Interviewer: The nanobody covers a surface of strands, loops and helices on a polymerase nucleotidyl transferase domain-containing protein from the Patescibacteria group. The target sequence is: MAAKIHLDQALLSQVRHYQENLTNAGIKARLIIFGSQAKKKAKPWSDIDVCVVSDIFGKNRHTERVRLMRLTDEISLDIEPHPYHPKDLADKWDPLAQEIRKYGVAWREAAP

The starting nanobody, our first reference, is: EVQLVESGGGLVQAGGSLRLSCVASGITFLMYFMAWYRQPPGNERDWVATILEDETYYADSVKGRFTVSRDNAKNTLYLQMNSLEPEDTATYYCWDIPNDIWGQGTLVTVSS

Here is the predicted structure of the unmutated complex.
């Protein structure tokens, strides 16, 4: 219980910082946490898989991912961003989209 | 055990308006990540709009004419469709993306 609560706070802090970096770069996006963090099996050294949902994505995933990776430099090497246009999350033939749909947890900024 | 039921479809003249509803039934349901799709006669389902938390995204063909909204108290997702064109004729479906649940659809026919 206590260790898991502590990890959740660290996770929330890193994701919040990344959201701020996205906003400062002019990227309007919503975040979905998935992978081992979403399944509550993460180890201290595990990456944080974050789906970055925005209508500016969906044209060139490689270039878009490079842009997103540059926004993690000052936070930590733990964030692994994955750019998605909202419609691309419906793709039956994309295994990553299937994992995000099935196990992803939408990140919400806490209200006051 | 979650089910989605669309309603509000019908016959409408070009230039008219309709509001579709998608009511979620089941135990606890959070409508944080939902989409509207449409299937024109004899064609595949096309993306129309997505809502993720408080953000909305639209296909270019409907941007400025359609608006997605949500009423969590009623477990209802809405699609307000204005300035309807014959090309908007389709069966409209709502989709609960995290649970991969589709409604049965509601038919919209736009006459010229």
């Amino acid at each position: 219980m206590a260790a898991k609560i502590h990890l959740d706070q660290a996770l929330l802090s890193q994701v919040r910082h990344y959201q701020e970096n996205l906003t400062n770069a002019g990227i309007k996006a919503r975040l979905i946490i998935f992978g081992s963090q979403a399944k509550k099996k993460a180890k201290p050294w595990s990456d944080i898989d974050v789906c970055v949902v925005s209508d500016i994505f969906g044209k060139n995933r490689h270039t878009e991912r490079v842009r997103l990776m540059r926004l993690t430099d000052e936070i930590s090497l733990d964030i692994e961003p994955h750019p998605y246009h909202p419609k691309d999350l419906a793709d039956k033939w994309d295994p990553l989209a299937q994992e995000i749909r099935k196990y992803g947890v939408a990140w919400r900024e806490a209200a006051p | 055990e979650v089910q989605l039921v669309e309603s509000g479809g019908g016959l409408v003249q070009a230039g008219g308006s309709l509001r579709l509803s998608c009511v979620a039934s089941g135990i606890t349901f959070l409508m944080y990540f939902m989409a509207w799709y449409r299937q024109p006669p004899g064609n595949e389902r096309d993306w129309v709009a997505t809502i993720l938390e408080d953000e909305t995204y639209y296909a270019d063909s409907v941007k400025g004419r359609f608006t997605v909204s949500r009423d969590n108290a009623k477990n209802t997702l809405y699609l307000q469709m204005n300035s309807l064109e014959p090309e908007d004729t389709a069966t409209y479906y709502c989709w609960d993306i995290p649970n991969d649940i589709w409604g049965q659809g509601t038919l919209v026919t736009v006459s010229s």

What is that surface like?

Designer: It mixes nonpolar residues, including I32, V53, P86 and L89, with charged ones such as K28, R30, D55, R101 and R108. Numbering is sequential along each chain, with no antibody scheme. All structures and outcomes here come from computation, not from measurement.

Interviewer: What does Y to T at position 57, in the binder's CDR2, do?

Designer: Y57 rests against the target's D55 and P86. The swap brings a large predicted loss. No reliable binding arrangement emerges, perhaps because threonine is too short to replace the ring.

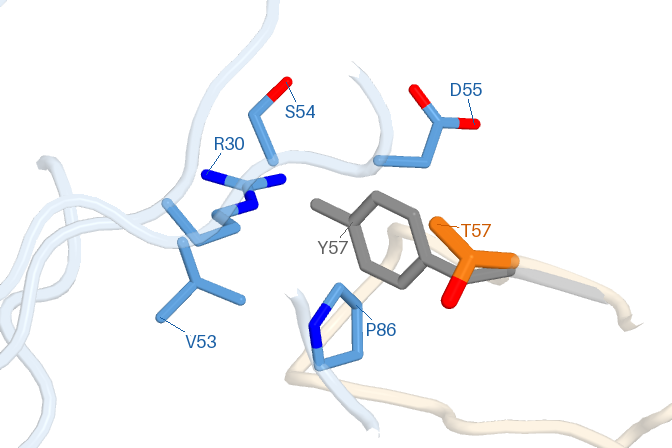
Y to T at position 57, overlaid on the earlier pose near target D55 and P86, with the old side chain gray, the new orange and target residues blue. In every panel, a dashed line is a polar contact in that particular model; the description keeps to bonds found in a majority of the models.

Interviewer: And L to W at position 52, also in CDR2?

Designer: L52 touches the target's R30 and V53. Tryptophan is predicted to be strongly deleterious. The model cannot settle on a placement, so crowding by the bulky ring is only a guess.

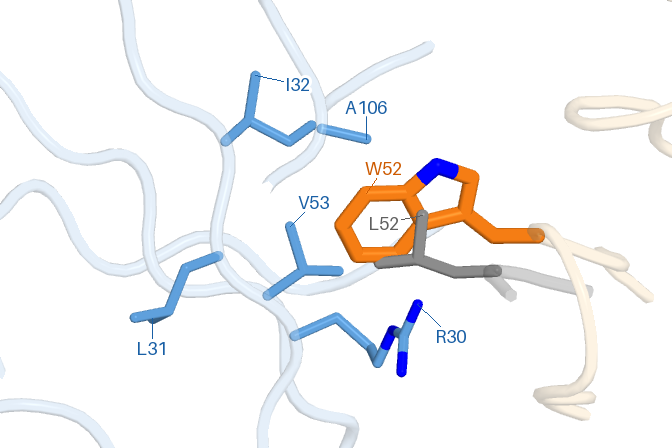
L to W at position 52, near target R30, I32 and V53.

Interviewer: What about Y to L at position 57?

Designer: This replaces the ring lying against target D55 and P86, and the predicted loss is large. The docking becomes uncertain, suggesting that hydrophobicity alone is insufficient here.

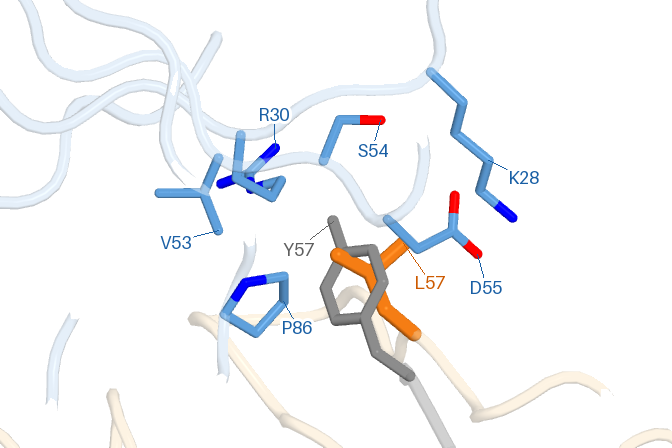
Y to L at position 57, near target V53, D55 and P86.

Interviewer: Y to H at position 57?

Designer: Exchanging tyrosine's contact with target D55 and P86 for histidine is predicted to be deleterious. No dependable pose results; the smaller ring may cover too little surface.

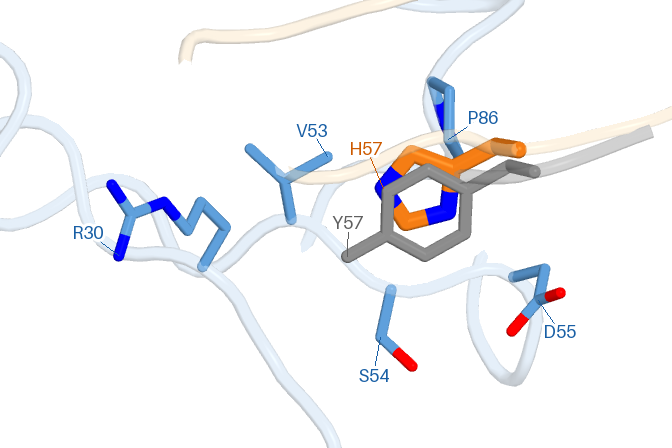
Y to H at position 57, beside target D55 and P86.

Interviewer: In CDR3, how does P to Y at position 98 fare?

Designer: P98 only grazes the target's R101 and K102. The swap is predicted to be neutral. Tyrosine meets target G104 and V105 and hydrogen-bonds to the A106 backbone, while binder Y32 reaches target R108 and binder E53 pairs with target R30. Why these additions bring no benefit is unclear.

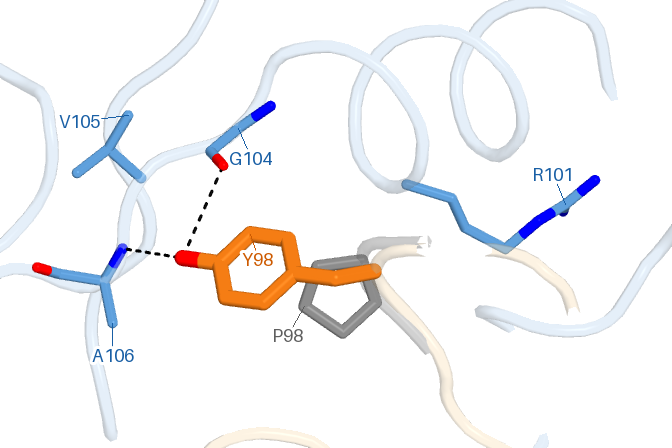
P to Y at position 98, near target G104, V105 and A106.

Interviewer: Next door, N to F at position 99?

Designer: N99 just brushes target R101. Phenylalanine gives a predicted loss. The complex is no longer modelled with confidence, and so marginal an original contact does not explain why.

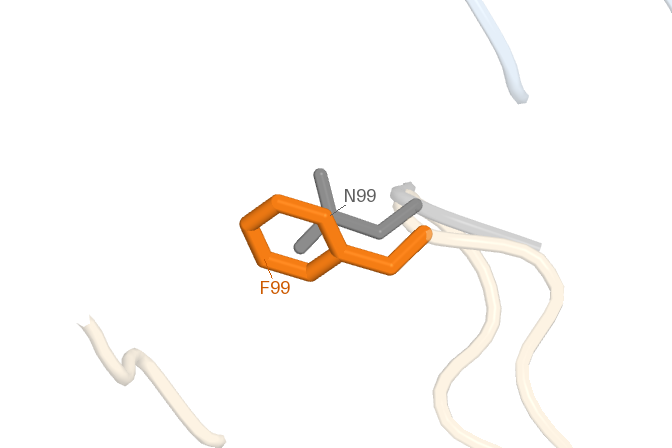
N to F at position 99, with no target residue close enough to draw.

Interviewer: What happens with P to D at position 98?

Designer: Replacing the proline that skims target R101 and K102 leaves the prediction about level. Aspartate finds no lasting partner. Binder K63 gains a salt bridge to target D55, while binder Y32, F33 and W95 lose touch with target A106, I32 and R101, respectively. Those changes may offset each other.

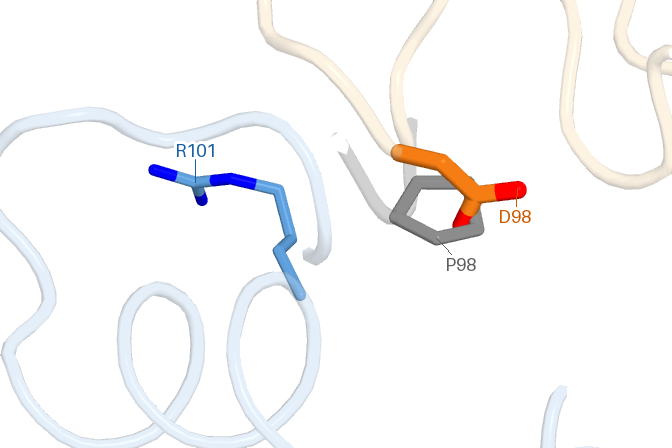
P to D at position 98, near target R101.

Interviewer: And Y to R at position 57?

Designer: The tyrosine against target D55 and P86 gives way to a positive charge, for a large predicted loss. Arginine could in principle pair with D55, but no trustworthy pose appears. A flexible chain may be a poor substitute for a broad ring.

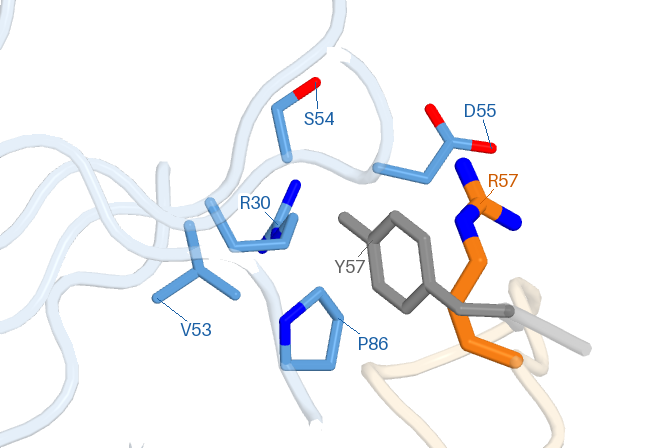
Y to R at position 57, near target R30, D55 and P86.

Interviewer: How about Y to N at position 57?

Designer: Asparagine, in place of the ring touching target D55 and P86, is predicted to be deleterious. The binder's position is unresolved. Lost surface is a plausible cause, though it does not explain why asparagine costs less than leucine.

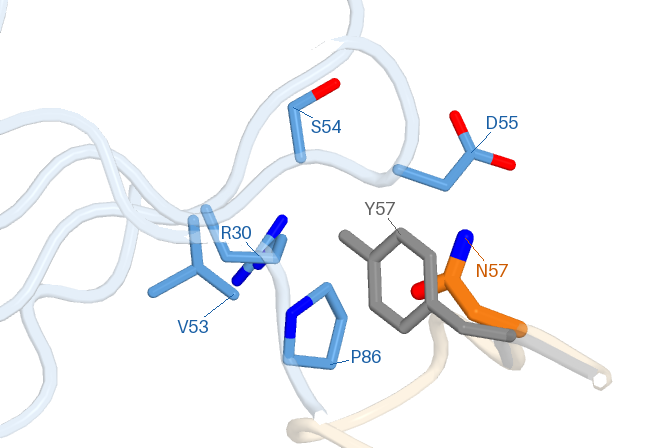
Y to N at position 57, near target S54, D55 and P86.

Interviewer: What about Y to K at position 57 together with W to V at position 95?

Designer: Y57 contacts target D55 and P86, while W95, in CDR3, lies against target L89, A90 and R101. The pair is predicted to be strongly deleterious, with no credible docking. Both swaps remove aromatic surface, but their effects cannot be separated.

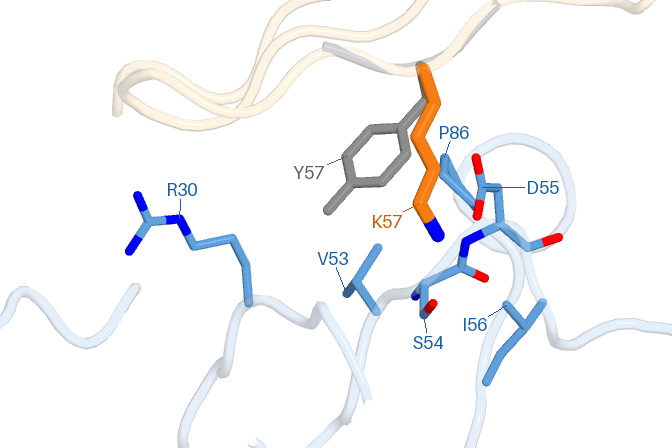
Y to K at position 57, overlaid on the earlier pose near target D55 and P86.

Interviewer: And Y to W at position 57?

Designer: Again the starting point is tyrosine against target D55 and P86. The predicted gain is large, and this design becomes the reference. Tryptophan keeps those neighbors and extends to target R30, V53 and S54. Binder L52 also reaches target I32, and binder K63 forms a salt bridge with target D55. The broad double ring probably fills space that tyrosine leaves open.

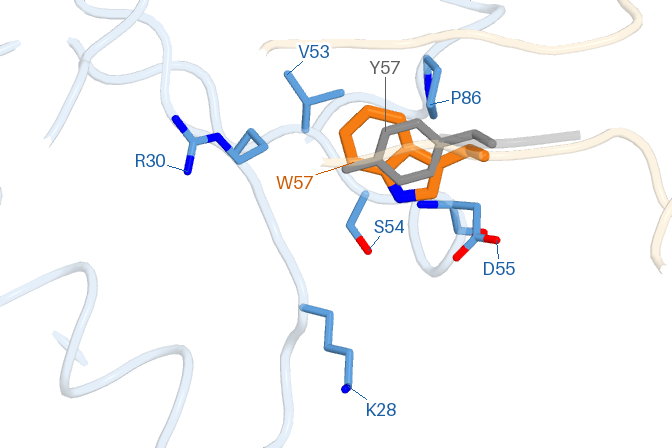
Y to W at position 57, among target R30, V53, S54, D55 and P86.

Interviewer: From there, what about E to I at position 53 with E to T at position 55?

Designer: In CDR2, E53 touches target R30 and forms a salt bridge with R108, while E55 touches R30. Together the swaps are predicted to be beneficial, and both enter the reference. I53 lies against target R30 and R108, T55 against K28 and R30, and binder D54 gains a salt bridge to R30. Uncharged side chains may suit the hydrocarbon stems of these basic residues, but neither swap can take the credit alone.

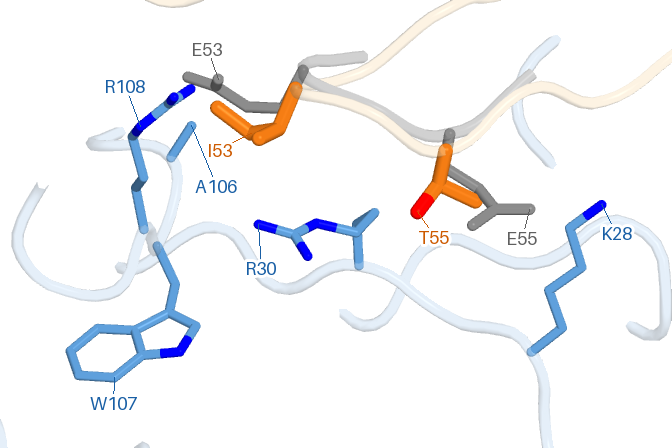
E to I at position 53 and E to T at position 55, near target K28, R30 and R108.

Interviewer: Then I to L at position 53?

Designer: I53 sits against target R30 and R108. The swap is predicted to be neutral, so isoleucine stays. Leucine keeps those contacts and adds target A106, suggesting that the exact branching matters little.

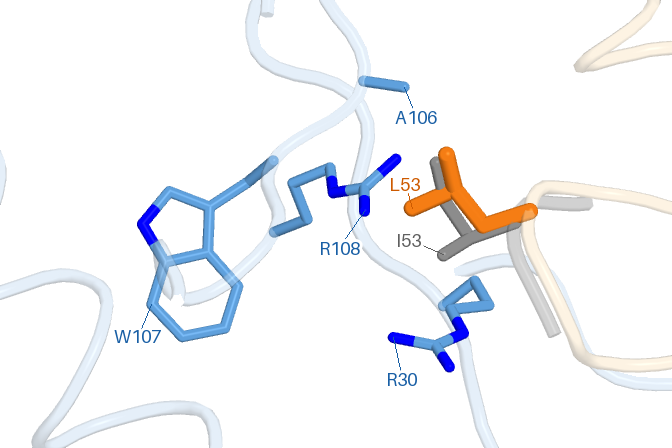
I to L at position 53, near target R30, A106 and R108.

Interviewer: What does W to I at position 57 do?

Designer: W57 spans target R30, V53, S54, D55 and P86. A large predicted loss follows. The model finds no convincing placement, consistent with a compact side chain being unable to bridge that patch.

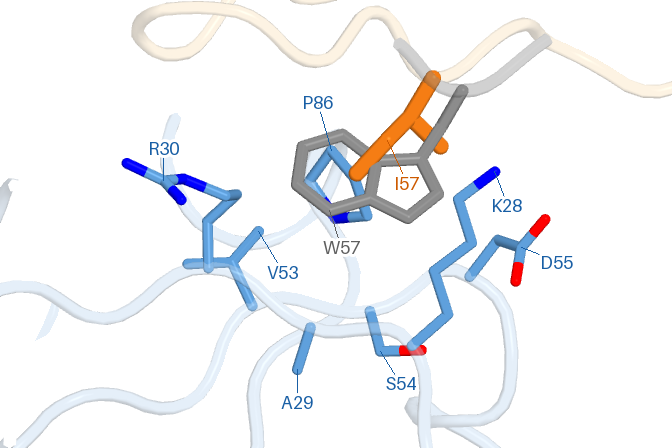
W to I at position 57, near target R30, V53, D55 and P86.

Interviewer: And L to E at position 52?

Designer: L52 now nestles against target R30, I32 and V53. Glutamate is predicted to be strongly deleterious. It forms a salt bridge with R30 but leaves I32 and V53, while binder I53 and D54 lose their hold on R30. The charge probably cannot repay the lost nonpolar contact and may compete with D54.

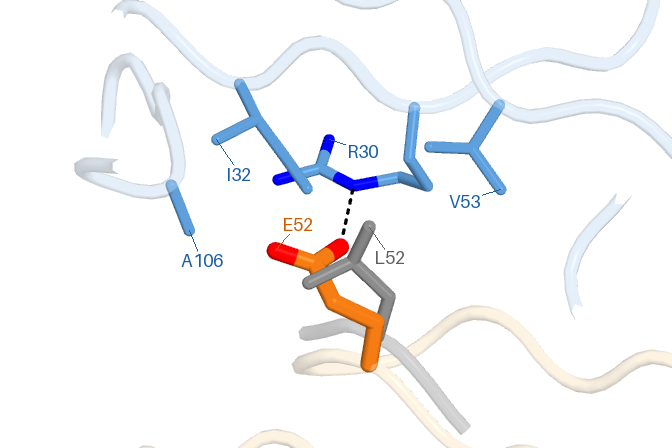
L to E at position 52, near target R30, I32 and V53.

Interviewer: In CDR1, what about F to Y at position 33?

Designer: F33 touches target I32 and L89. The swap gives a predicted loss. Tyrosine retains only L89, perhaps because its hydroxyl fits poorly in this nonpolar spot and shifts the ring.

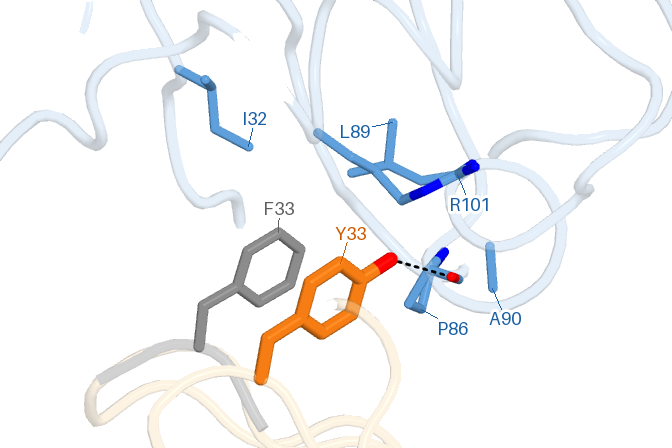
F to Y at position 33, near target I32 and L89.

Interviewer: How does I to A at position 97 fare?

Designer: I97, in CDR3, leans on target R101. Alanine is predicted to be beneficial and joins the reference. It still touches R101, and binder D100 gains a salt bridge to that arginine. The smaller side chain may make room for the pairing.

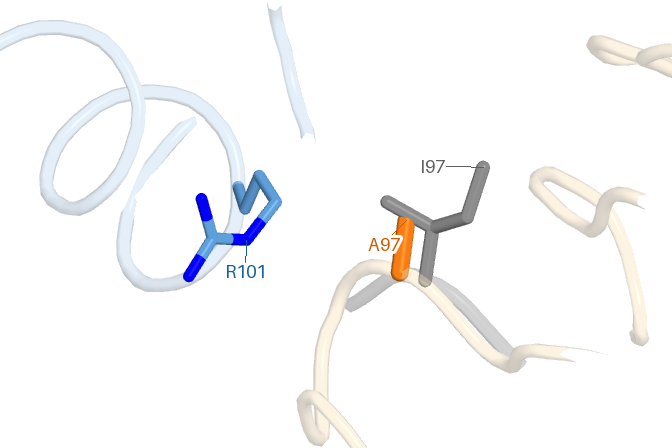
I to A at position 97, beside target R101.

Interviewer: And I to T at position 53?

Designer: In this reference, I53 contacts target R30, A106 and R108. The prediction is essentially unchanged, so isoleucine remains. Threonine hydrogen-bonds to R30, while binder D54 loses its salt bridge there. One polar interaction may stand in for the other.

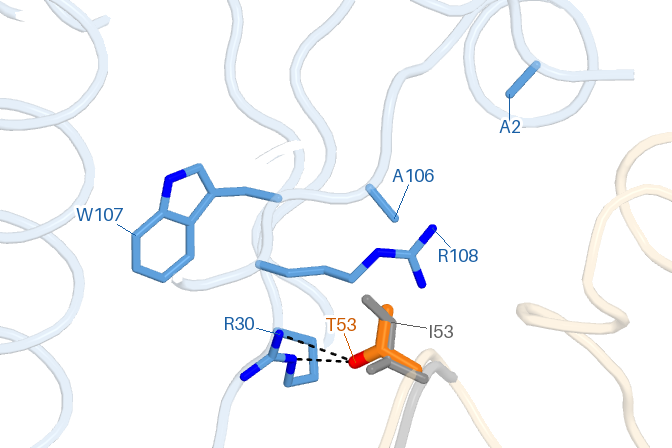
I to T at position 53, near target R30, A106 and R108.

Interviewer: What about W to Y at position 57?

Designer: W57 now covers target A29, R30, V53, S54, D55 and P86. Returning to tyrosine is predicted to be deleterious. It hydrogen-bonds to the V53 backbone and keeps the other neighbors except A29 and R30, suggesting that tryptophan's reach is worth more than that bond.

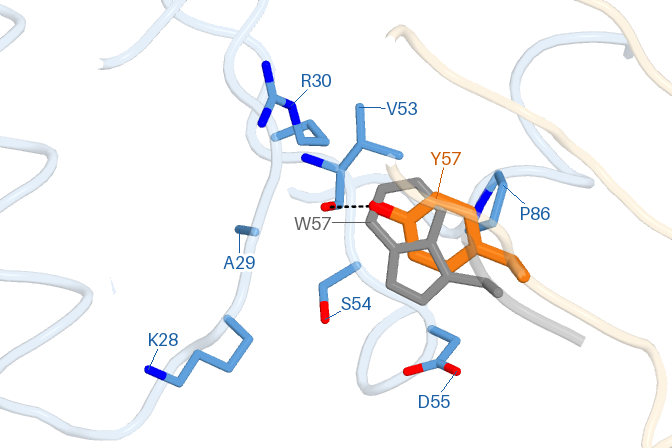
W to Y at position 57, near target A29, R30, V53 and P86.

Interviewer: Which design is best overall?

Designer: The one carrying I53, T55, W57 and A97, a large predicted gain over the start, with a confidently modelled interface. Its sequence is: EVQLVESGGGLVQAGGSLRLSCVASGITFLMYFMAWYRQPPGNERDWVATILIDTTWYADSVKGRFTVSRDNAKNTLYLQMNSLEPEDTATYYCWDAPNDIWGQGTLVTVSS

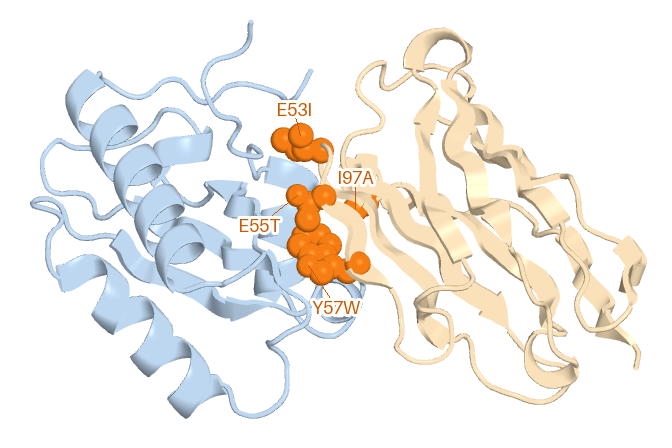
The whole final complex, with the target pale blue, the binder pale orange and side chains differing from the start as orange spheres.

Interviewer: So what does this target want from a binder?

Designer: The predictions favor, above all, a broad aromatic at binder position 57, with tryptophan stretching from target A29 and R30 to P86. They favor moderately sized nonpolar side chains nearby: L52 against target I32 and V53, and F33 against I32 and L89. Binder W47 and W95 also contact the target, around P86 and A90 respectively, though neither is varied alone.

Uncharged residues at binder positions 53 and 55 are favored as a pair, with isoleucine, leucine or threonine comparable at 53. Small alanine suits 97, while 98 tolerates tyrosine or aspartate without benefit. Binder D54, K63 and D100 supply modelled salt bridges to target R30, D55 and R101, although a new salt bridge does not guarantee a gain.

On the binder, the predictions argue against smaller or charged side chains at 57, tryptophan or glutamate at 52, tyrosine at 33 and phenylalanine at 99.